Designing an antibody against a bacterial peptidase C39-like protein

The target is a bacterial protein containing a peptidase C39-like domain. Its binding site combines an exposed loop, a short helix with the loop that follows it, and nearby strands. The binder is an antibody Fv.

Target sequence: MDKWIKYNPNPKERRVGDCAIRACCKATGRTWNEVFDDLVQIAYRQKDVLSANKVWGEYLADNGYVRYEPDYPMDVYKFCCNFPHGTYVLGLDGHVVTVVDGRFYDTWDSSGKSVIYFWERG

Starting design: VH: QVQLVQSGAEVKKPGSSVKVSCKASGGSFDNDFIIWVRQAPGQGLEWMGRIIPIADHTNYAQKFQGRVTITADKSTTTAYMELSSLRSEDTAVYYCARASLKRDSGGFGDWGQGTLVTVSS VL: DIQMTQSPSTLSASVGDRVTITCRASQSISINLAWYQQKPGKAPKLLIYKASSLQSGVPSRFSGSGSGTEFTLTISSLQPDDFATYYCQQYKEYLWTFGQGTKLEIK

A model of the two together, with the target as the first chain:
């Protein structure tokens, strides 16, 4: 069974480096514009970029997510197979993706990427 | 070496509960699933449920939903399986096992020695 | 749930025989299949994972093959130590399930 769901909430359908905005859109159900605006406010205060894990991490914490760090990597595919219920945001090497009920939402098939840490909706 | 050591055999009356422990040593307790499997006399293996301690995330087989509770204590690297409302058909050997989520891993490579639970009046 | 069906239920064979046990999944599990050996009074022992990967310490006379829904475990030359019950098990989906078992008996 394919675990990948093609997903691009960008209102212009652009393929750009907006993985943090995209993951937060799916994790919260908000629009690209709403997430962008919220992340910009956090980034401005932190003096960092939107893609910085402390920026979108604060956003997730504000939205009830709890962060976990596994001792060894598993890939996105194994995560999806073993976490079949709930909403998670996965921190990958140079990327981020949201999983809902065992399916990951991304513009490309990132199923082979290593999960470094993840956030679980509380 | 990963080792799983289970609590000793128990004799129980119908309607009571049993709680079996599984002490893990070696490996990555927090990030591995601890699985519970039982085997009634002369019967095959029956998966009951699992826990991954890092997120306290559990899944149960539908047959046991509502009667089984699986927990983990990360500080003692011990998992527990509690089965309630015992019946004679719950007489079985109960095993714990470990499954790694590492890349290229699969199956249950490490098993406890088993715990016989006998349910009789 | 993904149901796993083994055949045969019982197999009689002699030392030196080549034996094959089959396992069928009710839907595709790709290569997410393990084989176990269990002797009376003992916990199961993992033999094969990923359908064909031999677990460390398992003799090379054991081999596995298959993908999707059809899988086989083969013992190329049966030894006295190989008389046991064998189980397949899928681990593709979180509700992991076992086959009913195949008892391999001495003829």
């Amino acid at each position: 069974m394919d675990k990948w769901i093609k997903y691009n909430p960008n209102p212009k359908e652009r393929r750009v480096g907006d993985c943090a905005i995209r993951a937060c859109c799916k994790a919260t159900g908000r629009t690209w514009n709403e997430v962008f605006d919220d992340l910009v406010q956090i980034a401005y205060r932190q003096k960092d970029v939107l893609s910085a894990n402390k920026v979108w991490g604060e956003y997730l914490a504000d939205n009830g997510y709890v962060r976990y760090e596994p001792d060894y990597p598993m890939d996105v595919y194994k995560f999806c197979c073993n976490f079949p219920h709930g909403t998670y945001v996965l921190g990958l090497d140079g990327h981020v993706v949201t999983v809902v009920d065992g399916r990951f939402y991304d513009t490309w098939d990132s199923s082979g990427k290593s999960v470094i840490y993840f956030w679980e909706r509380g | 070496q990963v080792q799983l050591v289970q609590s000793g055999a128990e004799v129980k009356k119908p309607g009571s509960s049993v709680k079996v422990s599984c002490k893990a040593s070696g490996g990555s307790f927090d990030n591995d699933f601890i699985i519970w499997v039982r085997q009634a006399p002369g019967q095959g293996l029956e998966w009951m449920g699992r826990i991954i301690p890092i997120a306290d995330h559990t899944n149960y087989a539908q047959k046991f939903q509502g009667r089984v509770t699986i927990t983990a204590d990360k500080s003692t690297t011990t998992a527990y399986m509690e089965l309630s409302s015992l019946r004679s058909e719950d007489t079985a050997v109960y095993y714990c096992a470990r499954a790694s989520l590492k890349r290229d891993s699969g199956g249950f490579g490490d098993w406890g020695q088993g715990t016989l639970v006998t349910v009789s009046s | 749930d993904i149901q796993m069906t083994q055949s045969p239920s019982t197999l009689s064979a002699s030392v030196g025989d080549r034996v094959t046990i089959t396992c069928r999944a009710s839907q595709s599990i790709s290569i997410n299949l393990a084989w176990y050996q269990q002797k009376p009074g003992k916990a199961p022992k993992l033999l094969i994972y990923k359908a064909s990967s031999l677990q460390s310490g398992v003799p090379s006379r054991f081999s596995g093959s298959g993908s999707g829904t059809e899988f086989t475990l083969t013992i190329s030359s049966l030894q006295p130590d190989d008389f046991a019950t064998y189980y397949c098990q899928q681990y593709k989906e979180y509700l992991w399930t076992f086959g009913q078992g195949t008892k391999l008996e001495i003829k």

Structures and binding outcomes alike are predictions from a modeled interface, not measurements. Numbering is sequential along each chain; antibody residues are marked VH or VL, and all others belong to the target. Each mutant is made from, and compared with, the best design so far, called the incumbent.

1. The binder bearing VH Ser100 to Thr and VH Leu101 to Gly is predicted to engage the target far less tightly than the incumbent, here the starting design. In CDR-H3, VH Ser100 only grazes the target, while VH Leu101 rests against Tyr72, Met74 and Asn82 and hydrogen-bonds to Tyr72 through its backbone. Glycine removes that hydrophobic side chain, but the mutant cannot be placed reliably, and the two effects are not separated.

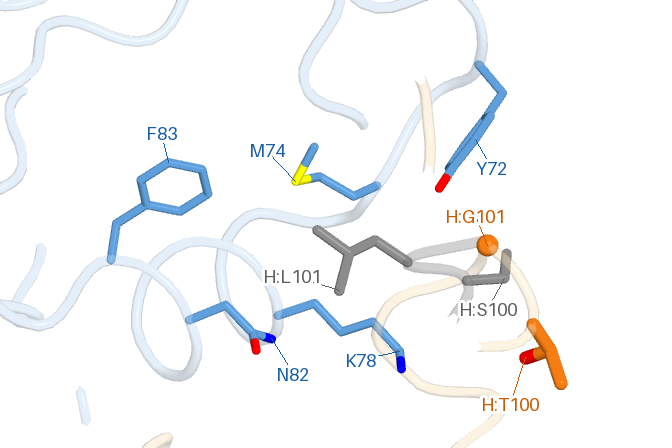
VH Ser100 to Thr and VH Leu101 to Gly, overlaid on the incumbent's pose near Tyr72, Met74 and Asn82, with old side chains gray, new ones orange and target residues blue. These views use one predicted model apiece and draw its polar contacts as dashes; the text follows the consensus of the predictions, so the two can differ.

2. Bearing VL Lys92 to Asp, the binder is expected to bind much less strongly. This CDR-L3 lysine only brushes Met1, Tyr77 and Cys81. The change reverses its charge, but with no dependable model of the complex, the contacts leave the loss unexplained.

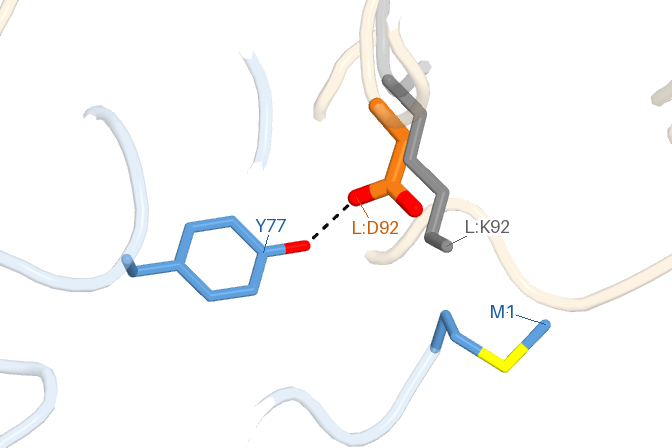
VL Lys92 to Asp, with target Met1 and Tyr77.

3. With VH Asn31 to Lys and VL Trp96 to Gly, much of the predicted affinity is lost. VH Asn31, in CDR-H1, lies against Pro70 and Tyr72 and hydrogen-bonds to the Asp71 backbone; VL Trp96, in CDR-L3, just reaches Asn82. No convincing pose emerges, and either change could be responsible.

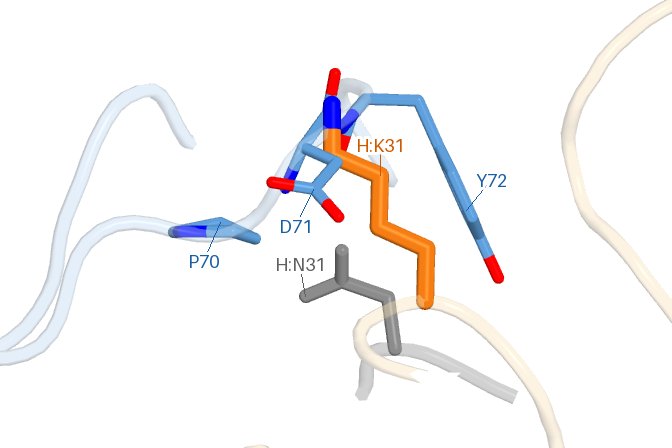
VH Asn31 to Lys, overlaid on the incumbent's pose beside Pro70, Asp71 and Tyr72.

4. The binder bearing VH His57 to Lys and VL Lys92 to Asp is predicted to engage about as tightly as the incumbent. In CDR-H2, VH Lys57 keeps the histidine's contact with Phe83 and adds a salt bridge to Glu120, while VL Asp92 hydrogen-bonds to Tyr77. Since the aspartate alone fares badly, the lysine may be compensating for it. The starting design stays.

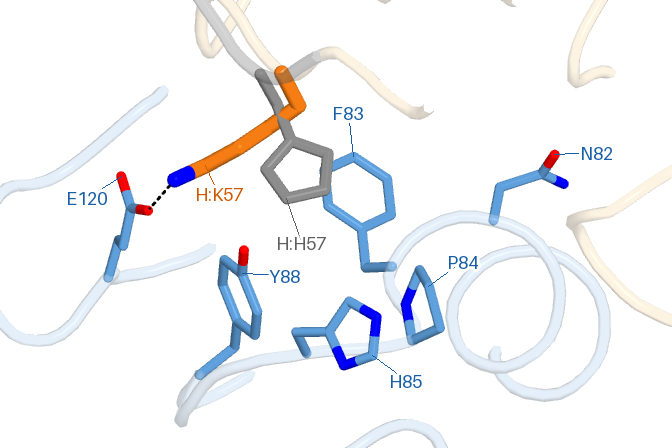
VH His57 to Lys, with target residues including Phe83 and Glu120.

5. Bearing VH Ala55 to Ile and VH His57 to Lys, the binder is predicted to bind more strongly. In CDR-H2, the alanine touches only Tyr68, whereas isoleucine also reaches Phe83 and Phe118, a natural fit for a larger hydrophobic side chain. VH Lys57 trades the Phe83 contact for the Glu120 salt bridge, and VH Ser105 loses a hydrogen bond to Lys78. Neither change is tested alone; both enter the new incumbent.

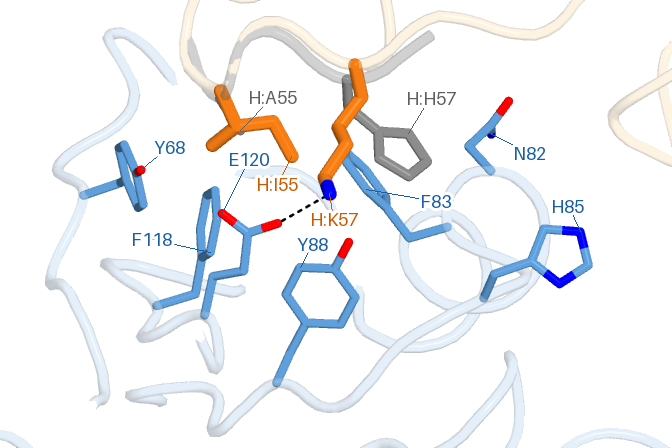
VH Ala55 to Ile and VH His57 to Lys, near Tyr68, Phe83, Phe118 and Glu120.

6. As a result of VH Leu101 to Val, computed affinity falls sharply. Valine still touches Tyr72 and Met74, but the backbone hydrogen bonds to Tyr72 from both this position and VH Asn31 disappear. Leucine's reach, which glycine also lacks, probably helps seat Tyr72 between the two antibody loops.

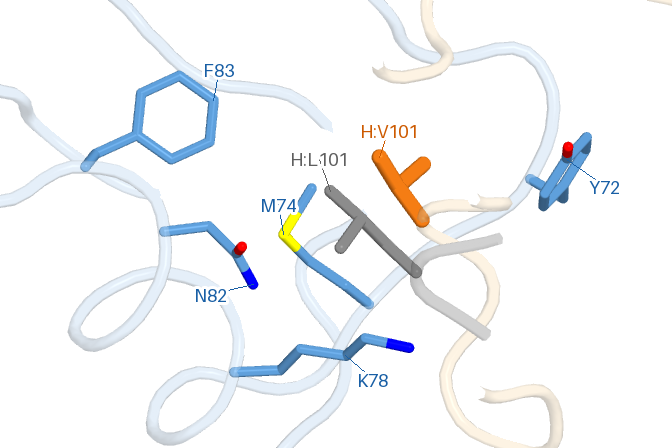
VH Leu101 to Val, with target residues including Tyr72 and Met74.

7. The binder bearing VL Asn32 to Asp is predicted to engage more tightly than the incumbent. The CDR-L1 asparagine scarcely meets Tyr77, whereas aspartate hydrogen-bonds to it. A carboxylate is a good acceptor for a tyrosine hydroxyl, which plausibly explains the gain. This mutant becomes the incumbent.

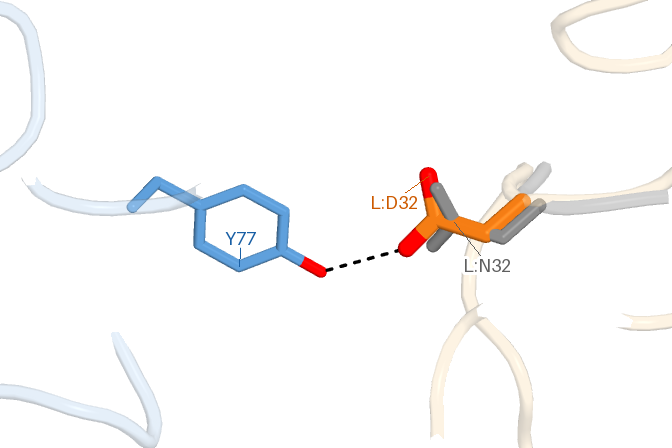
VL Asn32 to Asp, beside Tyr77.

8. Bearing VL Ile31 to Ser, the binder has essentially unchanged predicted strength. Neither residue at this CDR-L1 position makes lasting contact with the target, so size and polarity seem to matter little. The isoleucine stays.

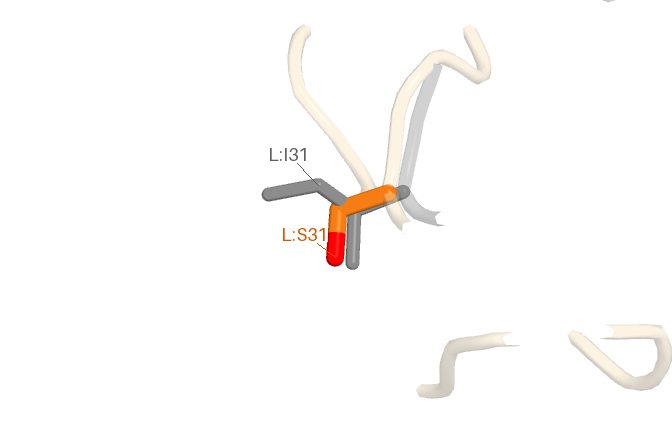
VL Ile31 to Ser, with no target residue close enough to draw.

9. With VH Asn31 to Arg, predicted affinity drops steeply. Arginine forms a salt bridge with Asp71 but gives up the asparagine's hydrogen bond to that residue's backbone and its contacts with Tyr72. VH Ser28 and VH Leu101 also stop packing against Tyr72, and VH Ile54 leaves Pro70. The long side chain apparently disturbs more than its charge can repay.

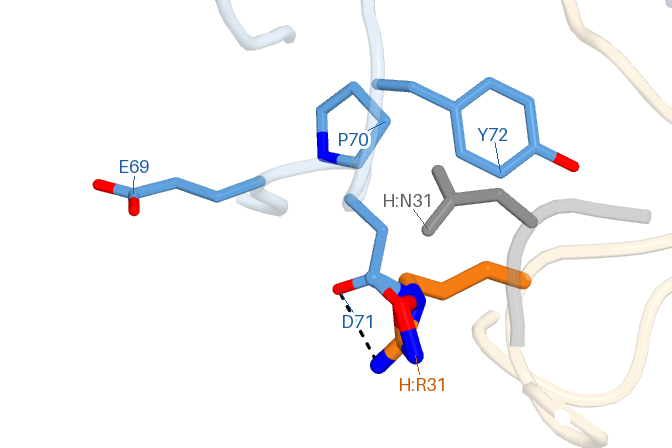
VH Asn31 to Arg, beside Glu69, Pro70, Asp71 and Tyr72.

10. The binder bearing VH Ser100 to Thr is expected to engage about as tightly as the incumbent. Threonine turns a glancing contact with Tyr72 into a hydrogen bond, without evident benefit, and is not kept. Its harmlessness here suggests that the glycine caused the loss in mutant 1.

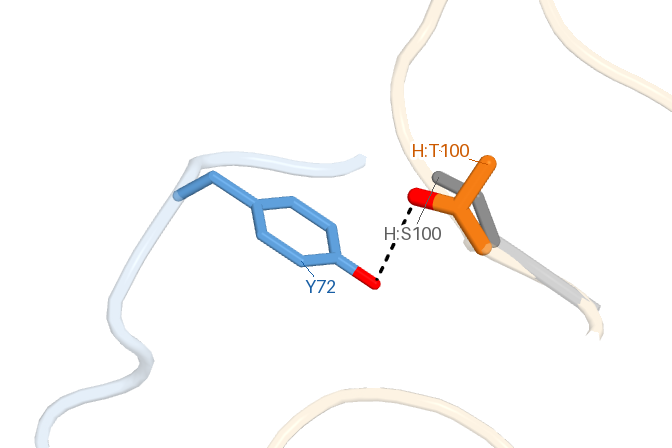
VH Ser100 to Thr, beside Tyr72.

11. Bearing VH Arg103 to Val and VL Lys92 to Asp, the binder is predicted to bind far less strongly. Valine in CDR-H3 lies against Met74 and Asp75 but cannot replace the arginine's hydrogen bonds to Ser114 and the Gly112 backbone. In this incumbent, VL Lys92 forms a salt bridge with Asp2 and leans on Tyr77; aspartate exchanges these for a hydrogen bond to Tyr77. Both changes sacrifice polar links, and their shares are unknown.

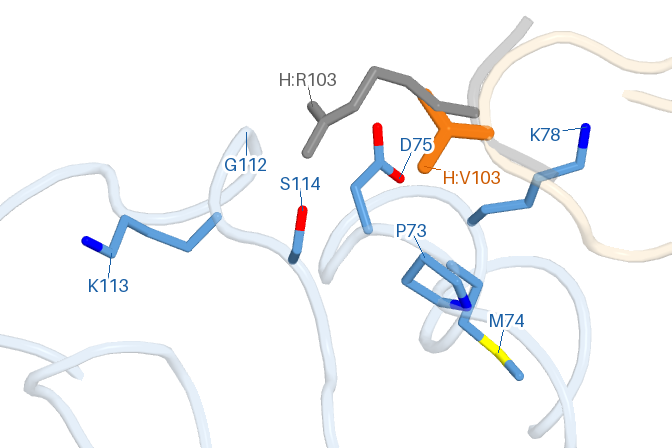
VH Arg103 to Val, near Met74, Asp75, Gly112 and Ser114.

12. As a result of VL Tyr94 to Lys, predicted affinity is greatly reduced. The CDR-L3 tyrosine rests on Pro84 and hydrogen-bonds to His85. The mutant has no trustworthy pose, but a flexible, charged chain is probably a poor substitute for a ring tipped with a hydroxyl.

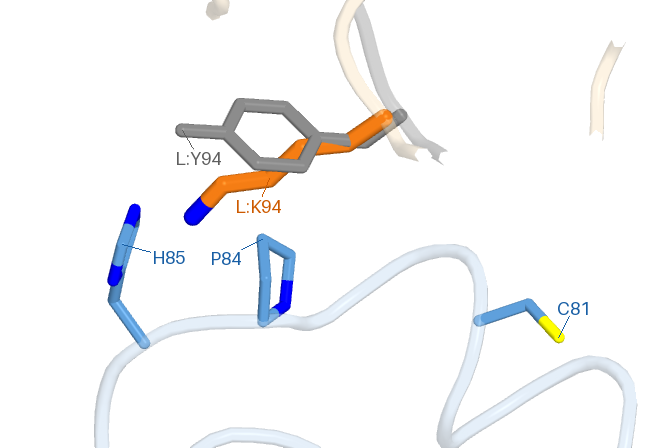
VL Tyr94 to Lys, overlaid on the incumbent's pose near Cys81, Pro84 and His85.

13. The binder bearing VH Asn31 to Gly is predicted to engage far less tightly than the incumbent. Of the asparagine's contacts, only the backbone hydrogen bond to Tyr72 survives, and VH Ser28 and VH Ile54 again lose their packing on the target loop. With longer and shorter replacements both faring poorly, asparagine's compact amide looks particularly well matched.

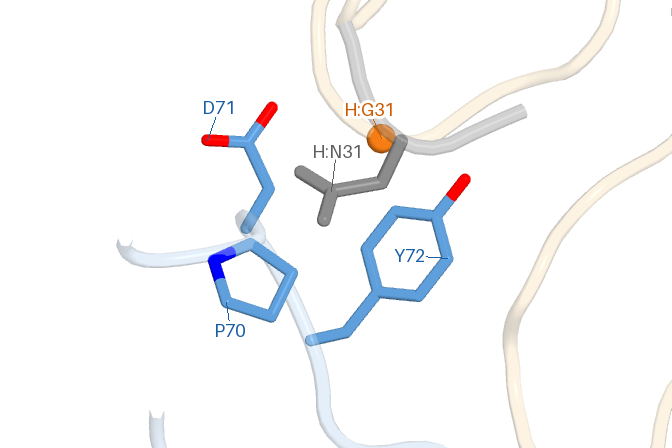
VH Asn31 to Gly, beside Pro70, Asp71 and Tyr72.

14. Bearing VL Trp96 to Thr, the binder is expected to bind much more weakly. Tryptophan only skims Asn82, and threonine makes no stable contact. However, VH Phe33 also loses Asn82 and VL Lys92 loses Tyr77, although VH Leu101 now touches Asn82. The large ring may chiefly brace the surrounding antibody loops.

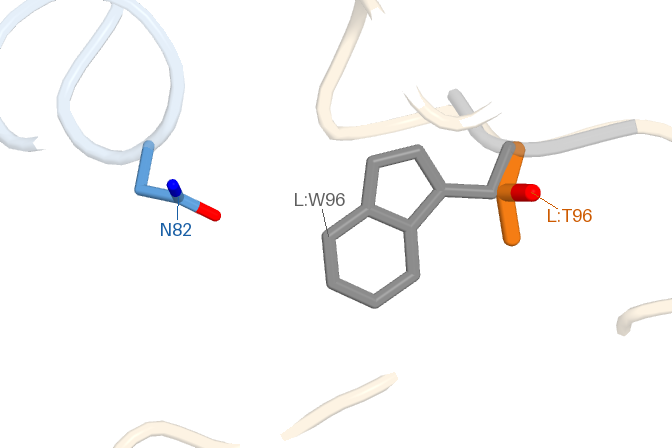
VL Trp96 to Thr, near Asn82.

15. With VH Asp32 to Asn, some predicted affinity is lost, a clear but not drastic decline. The new CDR-H1 amide still hydrogen-bonds to Tyr72 and also packs against it, while VH Asn31 loses its packing on Asp71. These contacts hardly explain the result; the charged acceptor may simply make the stronger bond.

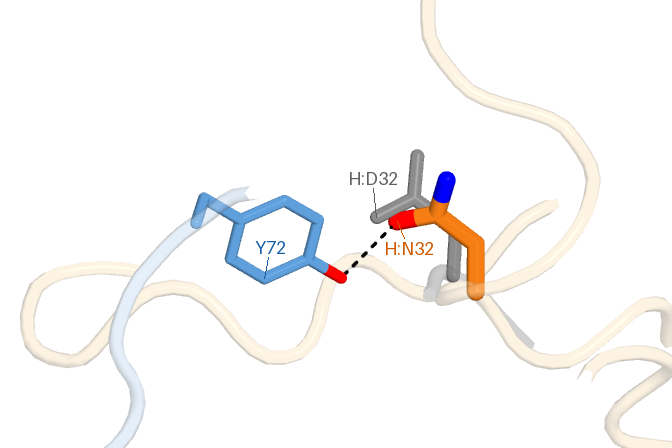
VH Asp32 to Asn, beside Tyr72.

16. The binder bearing VH Lys102 to Asp and VL Tyr94 to Val is predicted to engage far less tightly than the incumbent. The CDR-H3 lysine lies along Tyr72, and the tyrosine serves Pro84 and His85. Both replacements are shorter, and valine has no hydroxyl, but no reliable pose is found and neither change can be singled out.

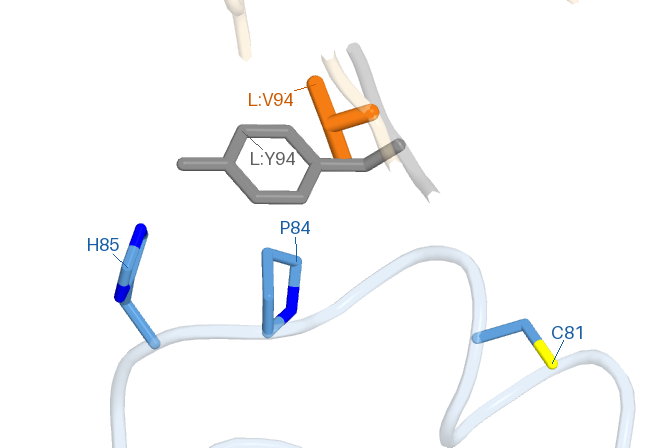
VL Tyr94 to Val, overlaid on the incumbent's pose near Cys81, Pro84 and His85.

17. Bearing VH Ser28 to Leu and VL Tyr94 to His, the binder is predicted to bind much less strongly. Leucine in CDR-H1 touches Asp71 but loses the serine's hydrogen bond to it and its contact with Tyr72. Histidine keeps Pro84 but drops the bond to His85. Despite new contacts elsewhere, the backbone bonds from VH Asn31 and VH Leu101 to Tyr72 vanish, as does the bond from VL Asp32 to Tyr77. Either change could drive this rearrangement.

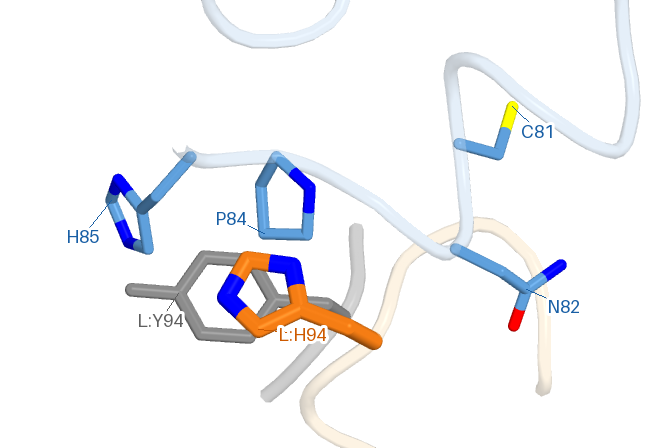
VL Tyr94 to His, near Cys81, Asn82, Pro84 and His85.

The best design is mutant 7, carrying VH Ala55 to Ile, VH His57 to Lys and VL Asn32 to Asp. It is predicted to bind far better than the starting design, with moderate confidence in the modeled interface.

Final design: VH: QVQLVQSGAEVKKPGSSVKVSCKASGGSFDNDFIIWVRQAPGQGLEWMGRIIPIIDKTNYAQKFQGRVTITADKSTTTAYMELSSLRSEDTAVYYCARASLKRDSGGFGDWGQGTLVTVSS VL: DIQMTQSPSTLSASVGDRVTITCRASQSISIDLAWYQQKPGKAPKLLIYKASSLQSGVPSRFSGSGSGTEFTLTISSLQPDDFATYYCQQYKEYLWTFGQGTKLEIK

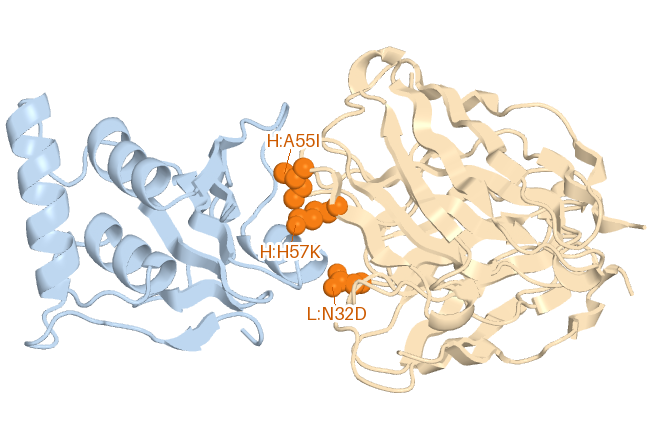
The final complex, with the target pale blue, the binder pale orange and side chains that differ from the start as orange spheres.

The predictions favor a close fit around the target loop from Pro70 to Met74, especially Tyr72, supplied by a compact amide at VH 31, a carboxylate at VH 32 and leucine at VH 101. They also favor a larger hydrophobic side chain at VH 55 against Tyr68, Phe83 and Phe118, together with lysine at VH 57 facing Glu120. In the light chain, the preferred residues are aspartate at VL 32 for Tyr77, lysine at VL 92 near Asp2, tyrosine at VL 94 for Pro84 and His85, and a bulky tryptophan at VL 96. VH Ser28, VH Lys102 and VH Arg103 seem worth keeping, though each is changed only in a pair. The modeled results argue against shrinking the leucine or tryptophan, resizing VH Asn31, or gaining a salt bridge at the expense of the contacts around Tyr72.